Student: The target is an EthD domain-containing protein from Pseudomonadota: MDKVIYAVWRKDGTSREEFNRILREEAAPKIAALDNVRGLRLNLQDAHVVRAEPLRQTATDPQIDAGVQVWMDVSHDAFRKPIDDILAGISKNIGAWQVTESAIIPNSKHPPCAGERTAGWSQFCYLQKPERLSYDEWRDHWQNSHTRVGIDTQSNFEYRQHLVVRALVPGPKDYVAMVEECFPADAMDHPEVFFDAAGDPKKFEDNVRIMMKSCEGFIDMGDPQTIDVLPTSQYEIKRPVWK

The starting design is a minibinder of 64 residues: MITVFVPLNGMTPSEVFDEALEILDKLRESGEVPESTRFKYRLRPNPERDLPGQSPYGLEFVFR

Folding the sequences together gives this model.
Amino acid sequence: MDKVIYAVWRKDGTSREEFNRILREEAAPKIAALDNVRGLRLNLQDAHVVRAEPLRQTATDPQIDAGVQVWMDVSHDAFRKPIDDILAGISKNIGAWQVTESAIIPNSKHPPCAGERTAGWSQFCYLQKPERLSYDEWRDHWQNSHTRVGIDTQSNFEYRQHLVVRALVPGPKDYVAMVEECFPADAMDHPEVFFDAAGDPKKFEDNVRIMMKSCEGFIDMGDPQTIDVLPTSQYEIKRPVWK
Amino acid sequence: MITVFVPLNGMTPSEVFDEALEILDKLRESGEVPESTRFKYRLRPNPERDLPGQSPYGLEFVFR
Repeated sequence: MDKVIYAVWRKDGTSREEFNRILREEAAPKIAALDNVRGLRLNLQDAHVVRAEPLRQTATDPQIDAGVQVWMDVSHDAFRKPIDDILAGISKNIGAWQVTESAIIPNSKHPPCAGERTAGWSQFCYLQKPERLSYDEWRDHWQNSHTRVGIDTQSNFEYRQHLVVRALVPGPKDYVAMVEECFPADAMDHPEVFFDAAGDPKKFEDNVRIMMKSCEGFIDMGDPQTIDVLPTSQYEIKRPVWK
Repeated sequence: MITVFVPLNGMTPSEVFDEALEILDKLRESGEVPESTRFKYRLRPNPERDLPGQSPYGLEFVFR
């Protein structure tokens, strides 16, 4: 079973609300019905996440409008084409990457229900490797140093790391990873909640300092072109089955 | 609410963060903000970016 993460851009003249409706209500059922598809998850920037707008970061122009996560039996071009065609048909542009998923924190607190919005909100990120780092240096910092920090300093109740195996449909950036983290709703606009430090200003300051230092090891944080951060609603259209 | 901008200017973002927390500590000591004051931060263009030696970006902190 292969996992593919898409980035999709809405067509010119389409509102975000209309694009989200088309993707969730028209495209997603068609994708989920394909014999090759074992799971489908959407990451939509919808009205439920407007509180998180200050957290958005854009490394692309135009910015990515949505994430689409597909679990499929075969990601080879001919087998994947029906999925690509559905997404391309509703989009100005798409990108697609074959990934390996590491479930650092499975969502046991608010288990996704098929067709419904998952409780809280999902921060979905597309990561580039800084030119200053070799691939091995970048991956070691991210996976072996940063993972514990992401567990210990945040209120996330879902945390999934995706290492890019290869680009399937090239996007505007050479992404090397995608990260999904689900947070309580109040984390959208209360940084002390985001950093698991409500009512504890010292813990908040320490956790932010630890996080900032850790991110310097694998991100160029002083450059706005380094990361795409999408505040999203998670919609699990079809639950993937892992053995 | 107090807004503070710290340009990068040869510092790492972590070093800029430490400077901002020192400013917050001084504001608490002077009584200009409560001890419970929280903050948000964001990468922003440096208003002085056209001056010699200035970085194009810095971190903006909002204390409240």

How does it sit on the target?

Tutor: Every structure and binding effect here is predicted, and none is measured. The binder uses mainly its first helix and second strand. Along the helix, P13 lies against target M221, the backbone of S14 hydrogen-bonds to target E216, and F17 rests on target V208 and M212. D18 forms a salt bridge with target R209, while L21, D25 and R28 gather around target E205.

Along the strand, R38 pairs with target E192, K40 meets target D189 and P191, F39 rests on target F204, and Y41 covers target V208 and M212. Binder L43 and Y57 reach a target loop at P224.

Student: What happens with R38K, on the second strand?

Tutor: The calculation rates it about level with the start, which stays the running best. Lysine lies against target E192 and forms a salt bridge with it, just as arginine does, so either positive side chain seems able to do this job.

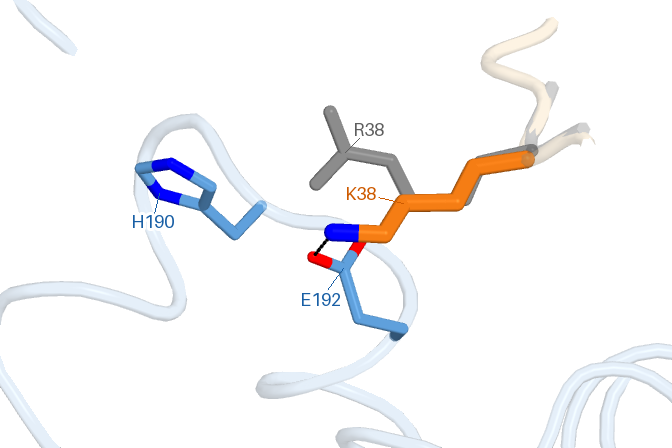
R38K is shown near target H190 and E192, with the old side chain gray, the new one orange and target residues blue. Each close-up shows one of several predicted models, with close polar atoms joined by dashes; a bond that most other predictions lack is treated as absent in the text.

Student: And its neighbor, with F39S?

Tutor: That substitution is disfavored. Phenylalanine lies against target F204, and a small polar serine probably cannot replace that contact between aromatic rings. The variant has no reliable pose, so this is an inference from the starting structure.

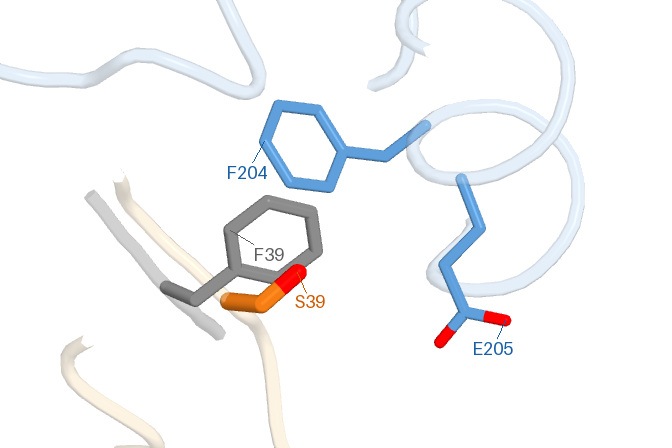
F39S is shown with target F204 and E205.

Student: How does Y57F fare, on the third strand?

Tutor: The calculation disfavors it. Tyrosine rests on target P224, and phenylalanine keeps the ring but drops the hydroxyl. The hydroxyl may therefore matter, but the variant's placement is uncertain and the contacts do not show why.

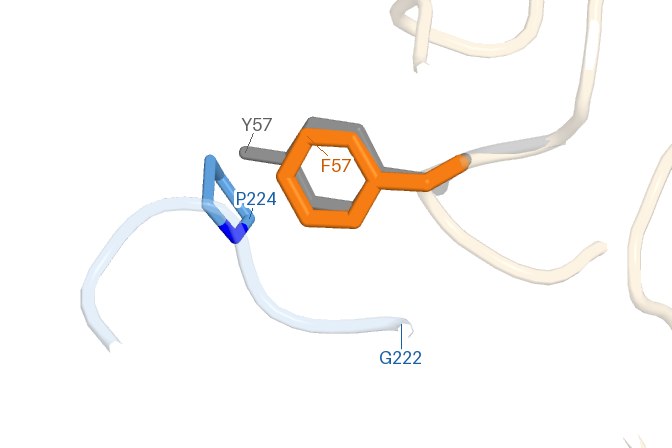
Y57F is shown laid onto the earlier design's pose, beside target G222 and P224.

Student: What about P13L, in the first helix?

Tutor: It is disfavored against the running best. Proline touches target M221, and its rigid ring often suits the beginning of a helix. Leucine may give up that local shape, though there is no dependable pose to check.

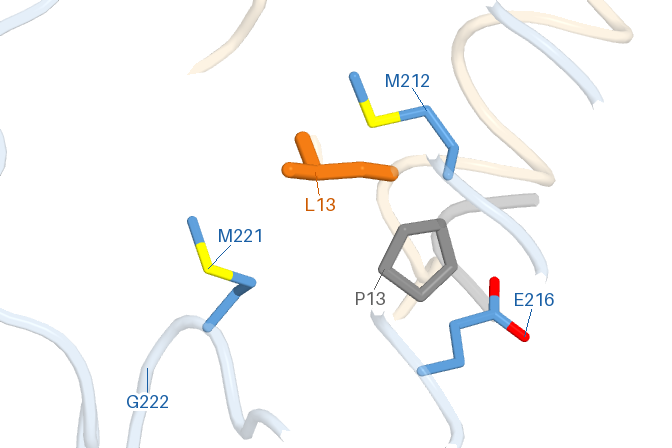
P13L is shown among target M212, E216, M221 and G222.

Student: What does S14R do?

Tutor: This step is disfavored too. Serine sits close enough for its backbone to hydrogen-bond to target E216. Arginine could in principle pair with that glutamate, but it may be too bulky for so close an approach. Its own contacts remain unresolved.

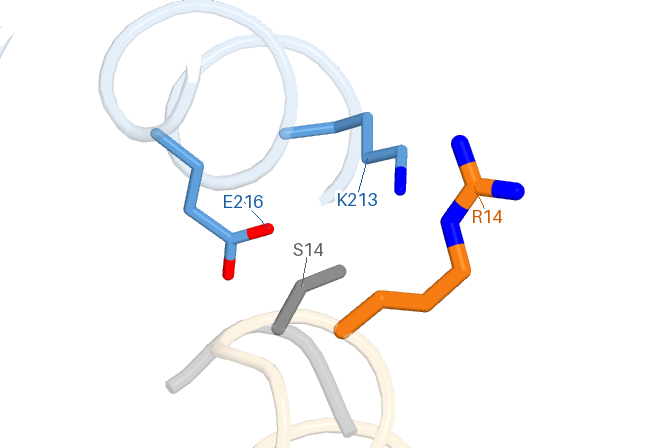
S14R is shown laid onto the earlier design's pose, with target K213 and E216.

Student: And E35L, in a binder loop?

Tutor: The calculation is essentially indifferent, so E35 stays. The glutamate only grazes target P201, and the leucine variant cannot be placed with confidence. A position at the margin of the interface plausibly contributes little with either side chain.

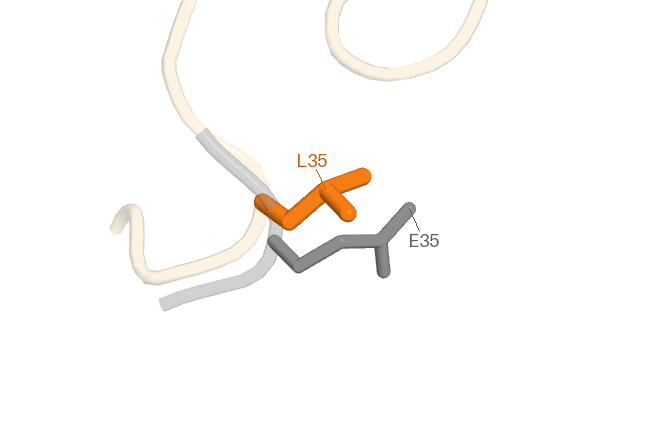
E35L is shown with no target residue close enough to be drawn.

Student: Back at binder position 57, how does Y57L compare?

Tutor: It is disfavored by the calculation. Leucine is hydrophobic but lacks the flat ring that tyrosine lays on target P224, and where it would sit is unclear. Since phenylalanine also falls short, hydrophobic character alone seems insufficient here.

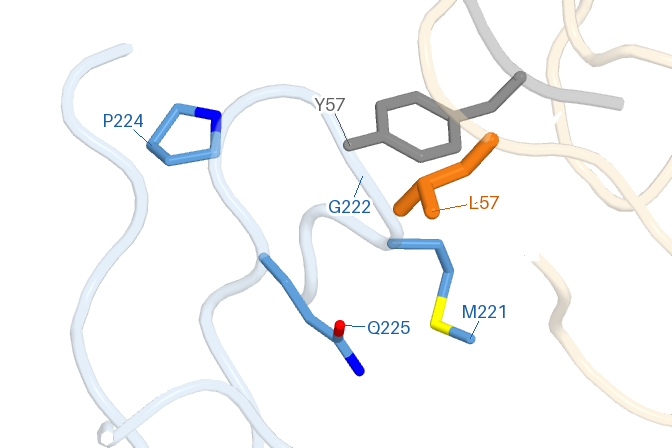
Y57L is shown beside target M221, G222, P224 and Q225.

Student: What comes of R42W, on the second strand?

Tutor: The calculation disfavors that substitution. Arginine makes only glancing contact with target P54. Tryptophan removes a charge and adds a large ring, but without a trustworthy pose the contacts leave the result unexplained.

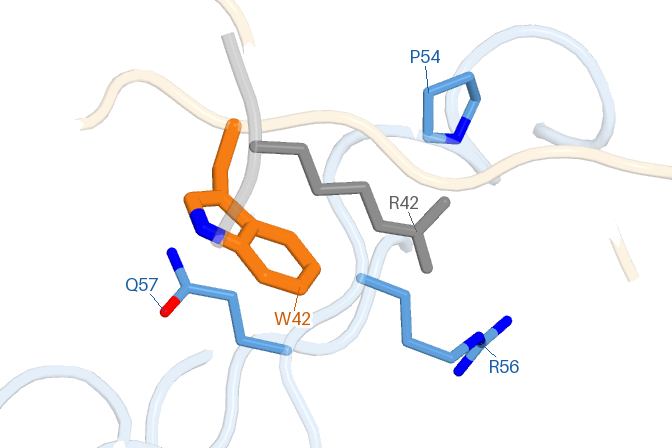
R42W is shown with target P54, R56 and Q57.

Student: What about F17W, in the first helix?

Tutor: Tryptophan is disfavored there, and the start remains the running best. Phenylalanine occupies a hydrophobic patch formed by target V208 and M212. The larger double ring may crowd that patch, although the variant's pose is too uncertain to confirm it.

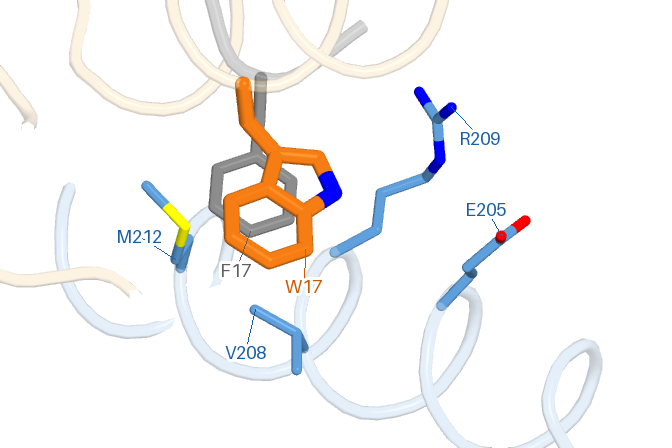
F17W is shown facing target E205, V208, R209 and M212.

Student: And F17L, at the same position?

Tutor: It is strongly favored by the calculation and becomes the running best. Leucine keeps the contacts with target V208 and M212 and adds one with R209. Elsewhere, binder P13 now touches target E216, S14 gains a hydrogen bond to that glutamate, and F39 reaches target V208. In exchange, binder T12 loses its hydrogen bond to target E216, and Y41 loses contact with target V208. The smaller side chain probably lets the helix settle more snugly.

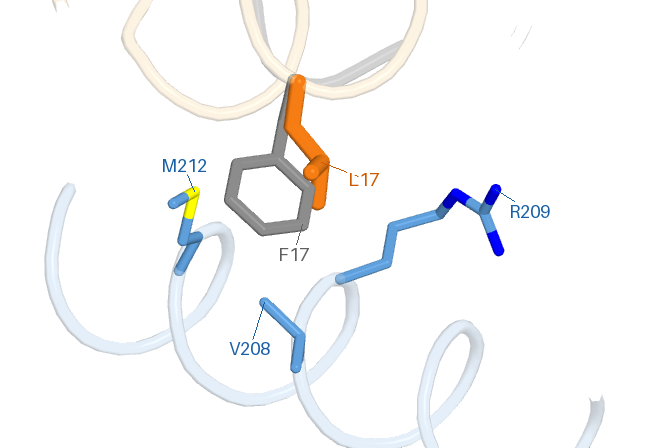
F17L is shown against target V208, R209 and M212.

Student: With L17 carried forward, what does P13I do?

Tutor: The calculation disfavors it. Isoleucine keeps proline's contacts with target E216 and M221, adds target M212, and makes a backbone hydrogen bond to E216. Binder Y41 also regains target V208. These gains do not explain the outcome, but with leucine also disfavored, proline's backbone constraint may matter more than extra contact.

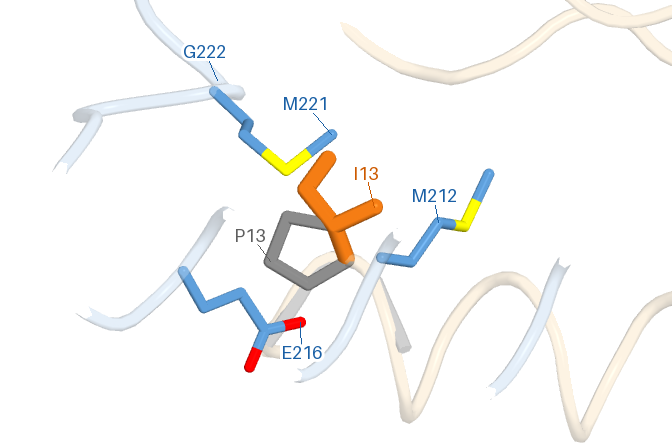
P13I is shown among target M212, E216, M221 and G222.

Student: How does L17I compare?

Tutor: It is disfavored, so leucine stays. Isoleucine holds target V208 and M212 but loses R209, even as binder L21, F39 and Y41 pick up target R209, E205 and V208, respectively. The two isomers are the same size, so shape is the likely cause: isoleucine branches next to the backbone, which tends to suit a helix less well.

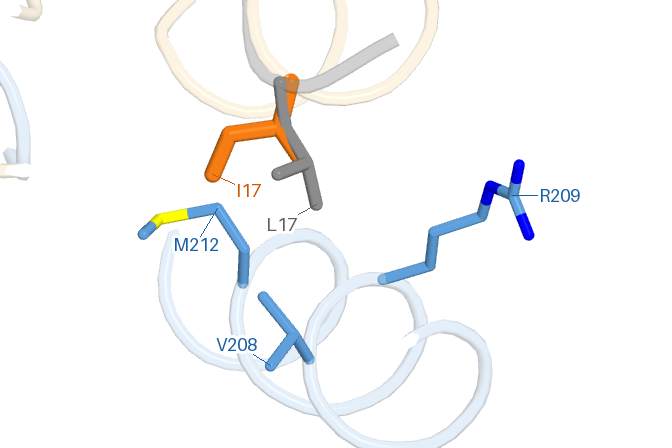
L17I is shown with target V208, R209 and M212.

Student: Further along the helix, what about L24H?

Tutor: The calculation strongly disfavors this step. Leucine only brushes target E205, and histidine makes no consistent target contact. However, the pose shifts and binder R28 loses its salt bridge to target E205. Leucine may help hold the helix in position, a role that the more polar histidine could fill poorly.

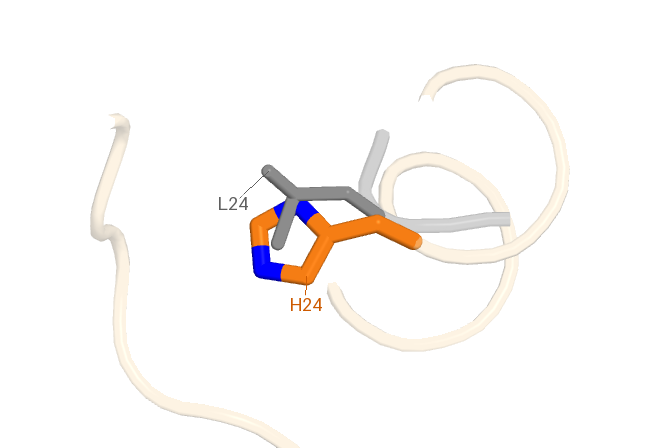
L24H is shown with the old binder laid onto the new pose and no target residue close enough to be drawn.

Student: What happens with K40S, on the second strand?

Tutor: It is favored, and joins F17L in the running best. Lysine lies against target P191, whereas serine hardly reaches it. Reduced contact does not itself explain the gain. One possibility is that a long, charged side chain costs more to confine here than its contact repays.

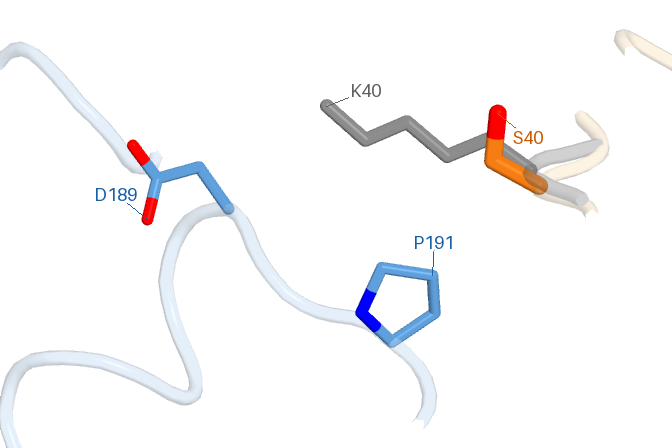
K40S is shown near target D189 and P191.

Student: And R38I on that background?

Tutor: The calculation favors it by a wide margin, making this the running best. Before the change, arginine has a hydrogen bond to target H190 and a salt bridge with E192. Isoleucine gives up both and nestles against target P191, E192 and F204. Its branched shape suits a strand, and the proline and phenylalanine offer nonpolar surface. Lysine kept the charge and changed little earlier, so compact hydrophobic packing appears to be worth more here than the charge pair.

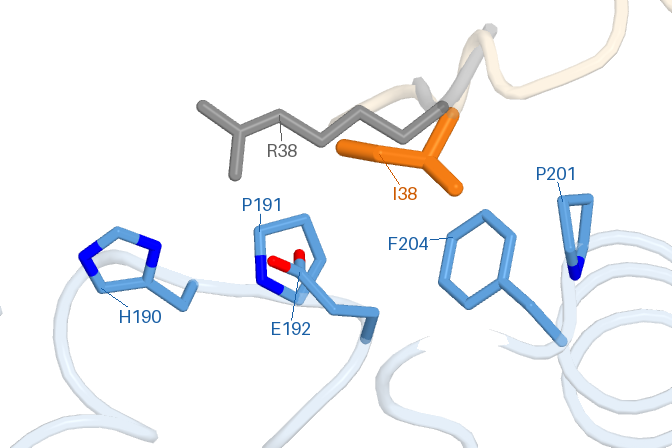
R38I is shown with target H190, P191, E192, P201 and F204.

Student: What does D18E do, in the first helix?

Tutor: It is heavily disfavored by the calculation. Aspartate forms a salt bridge with target R209. With glutamate, the binder adopts a different pose, and the new side chain lies near target E216, another negative charge. One extra methylene may spoil the geometry of the original pairing, though the repulsion could be a consequence of the move.

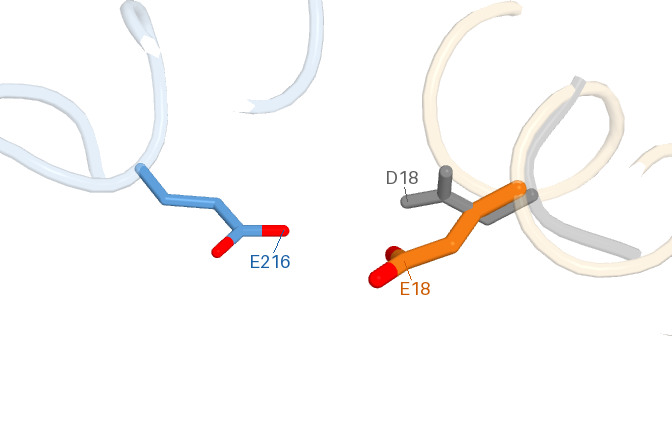
D18E is shown near target E216, with the old binder laid onto the new pose.

Student: Which design ranks best overall?

Tutor: The one carrying F17L+R38I+K40S, which is strongly favored over the start and has a confidently predicted interface. Its sequence is: MITVFVPLNGMTPSEVLDEALEILDKLRESGEVPESTIFSYRLRPNPERDLPGQSPYGLEFVFR

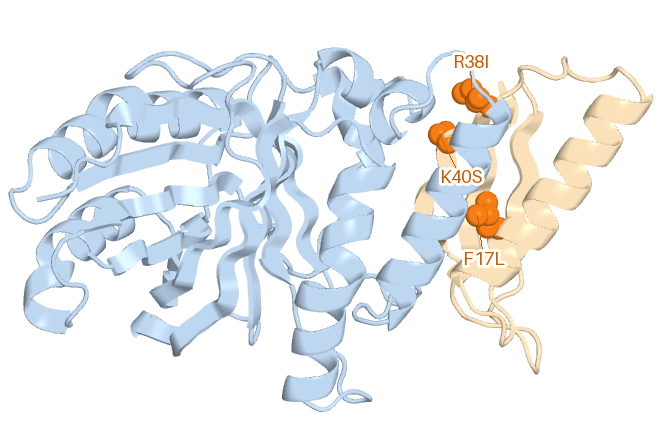
The whole final complex is shown with the target pale blue, the binder pale orange and the side chains that differ from the start as orange spheres.

Student: So what does this target want from a binder?

Tutor: The predictions favor well-fitted hydrophobic side chains over target F204, V208 and M212. On the binder, that means leucine at 17, isoleucine at 38 and the aromatic F39, with a small serine at 40. Binder Y41, L43 and L59 add packing, though no step tests them. At the target loop from M221 to P224, the preference is for binder proline at 13 and tyrosine at 57.

Around that core, the predictions favor keeping the binder's polar contacts: S14 with target E216, D18 with target R209, and R28 with target E205. They also favor keeping binder L24 despite its scant contact. They advise against aromatic rings or isoleucine at 17, serine at 39, arginine at 14 and tryptophan at 42, and against assuming that a conservative substitution such as D18E or Y57F leaves predicted binding intact.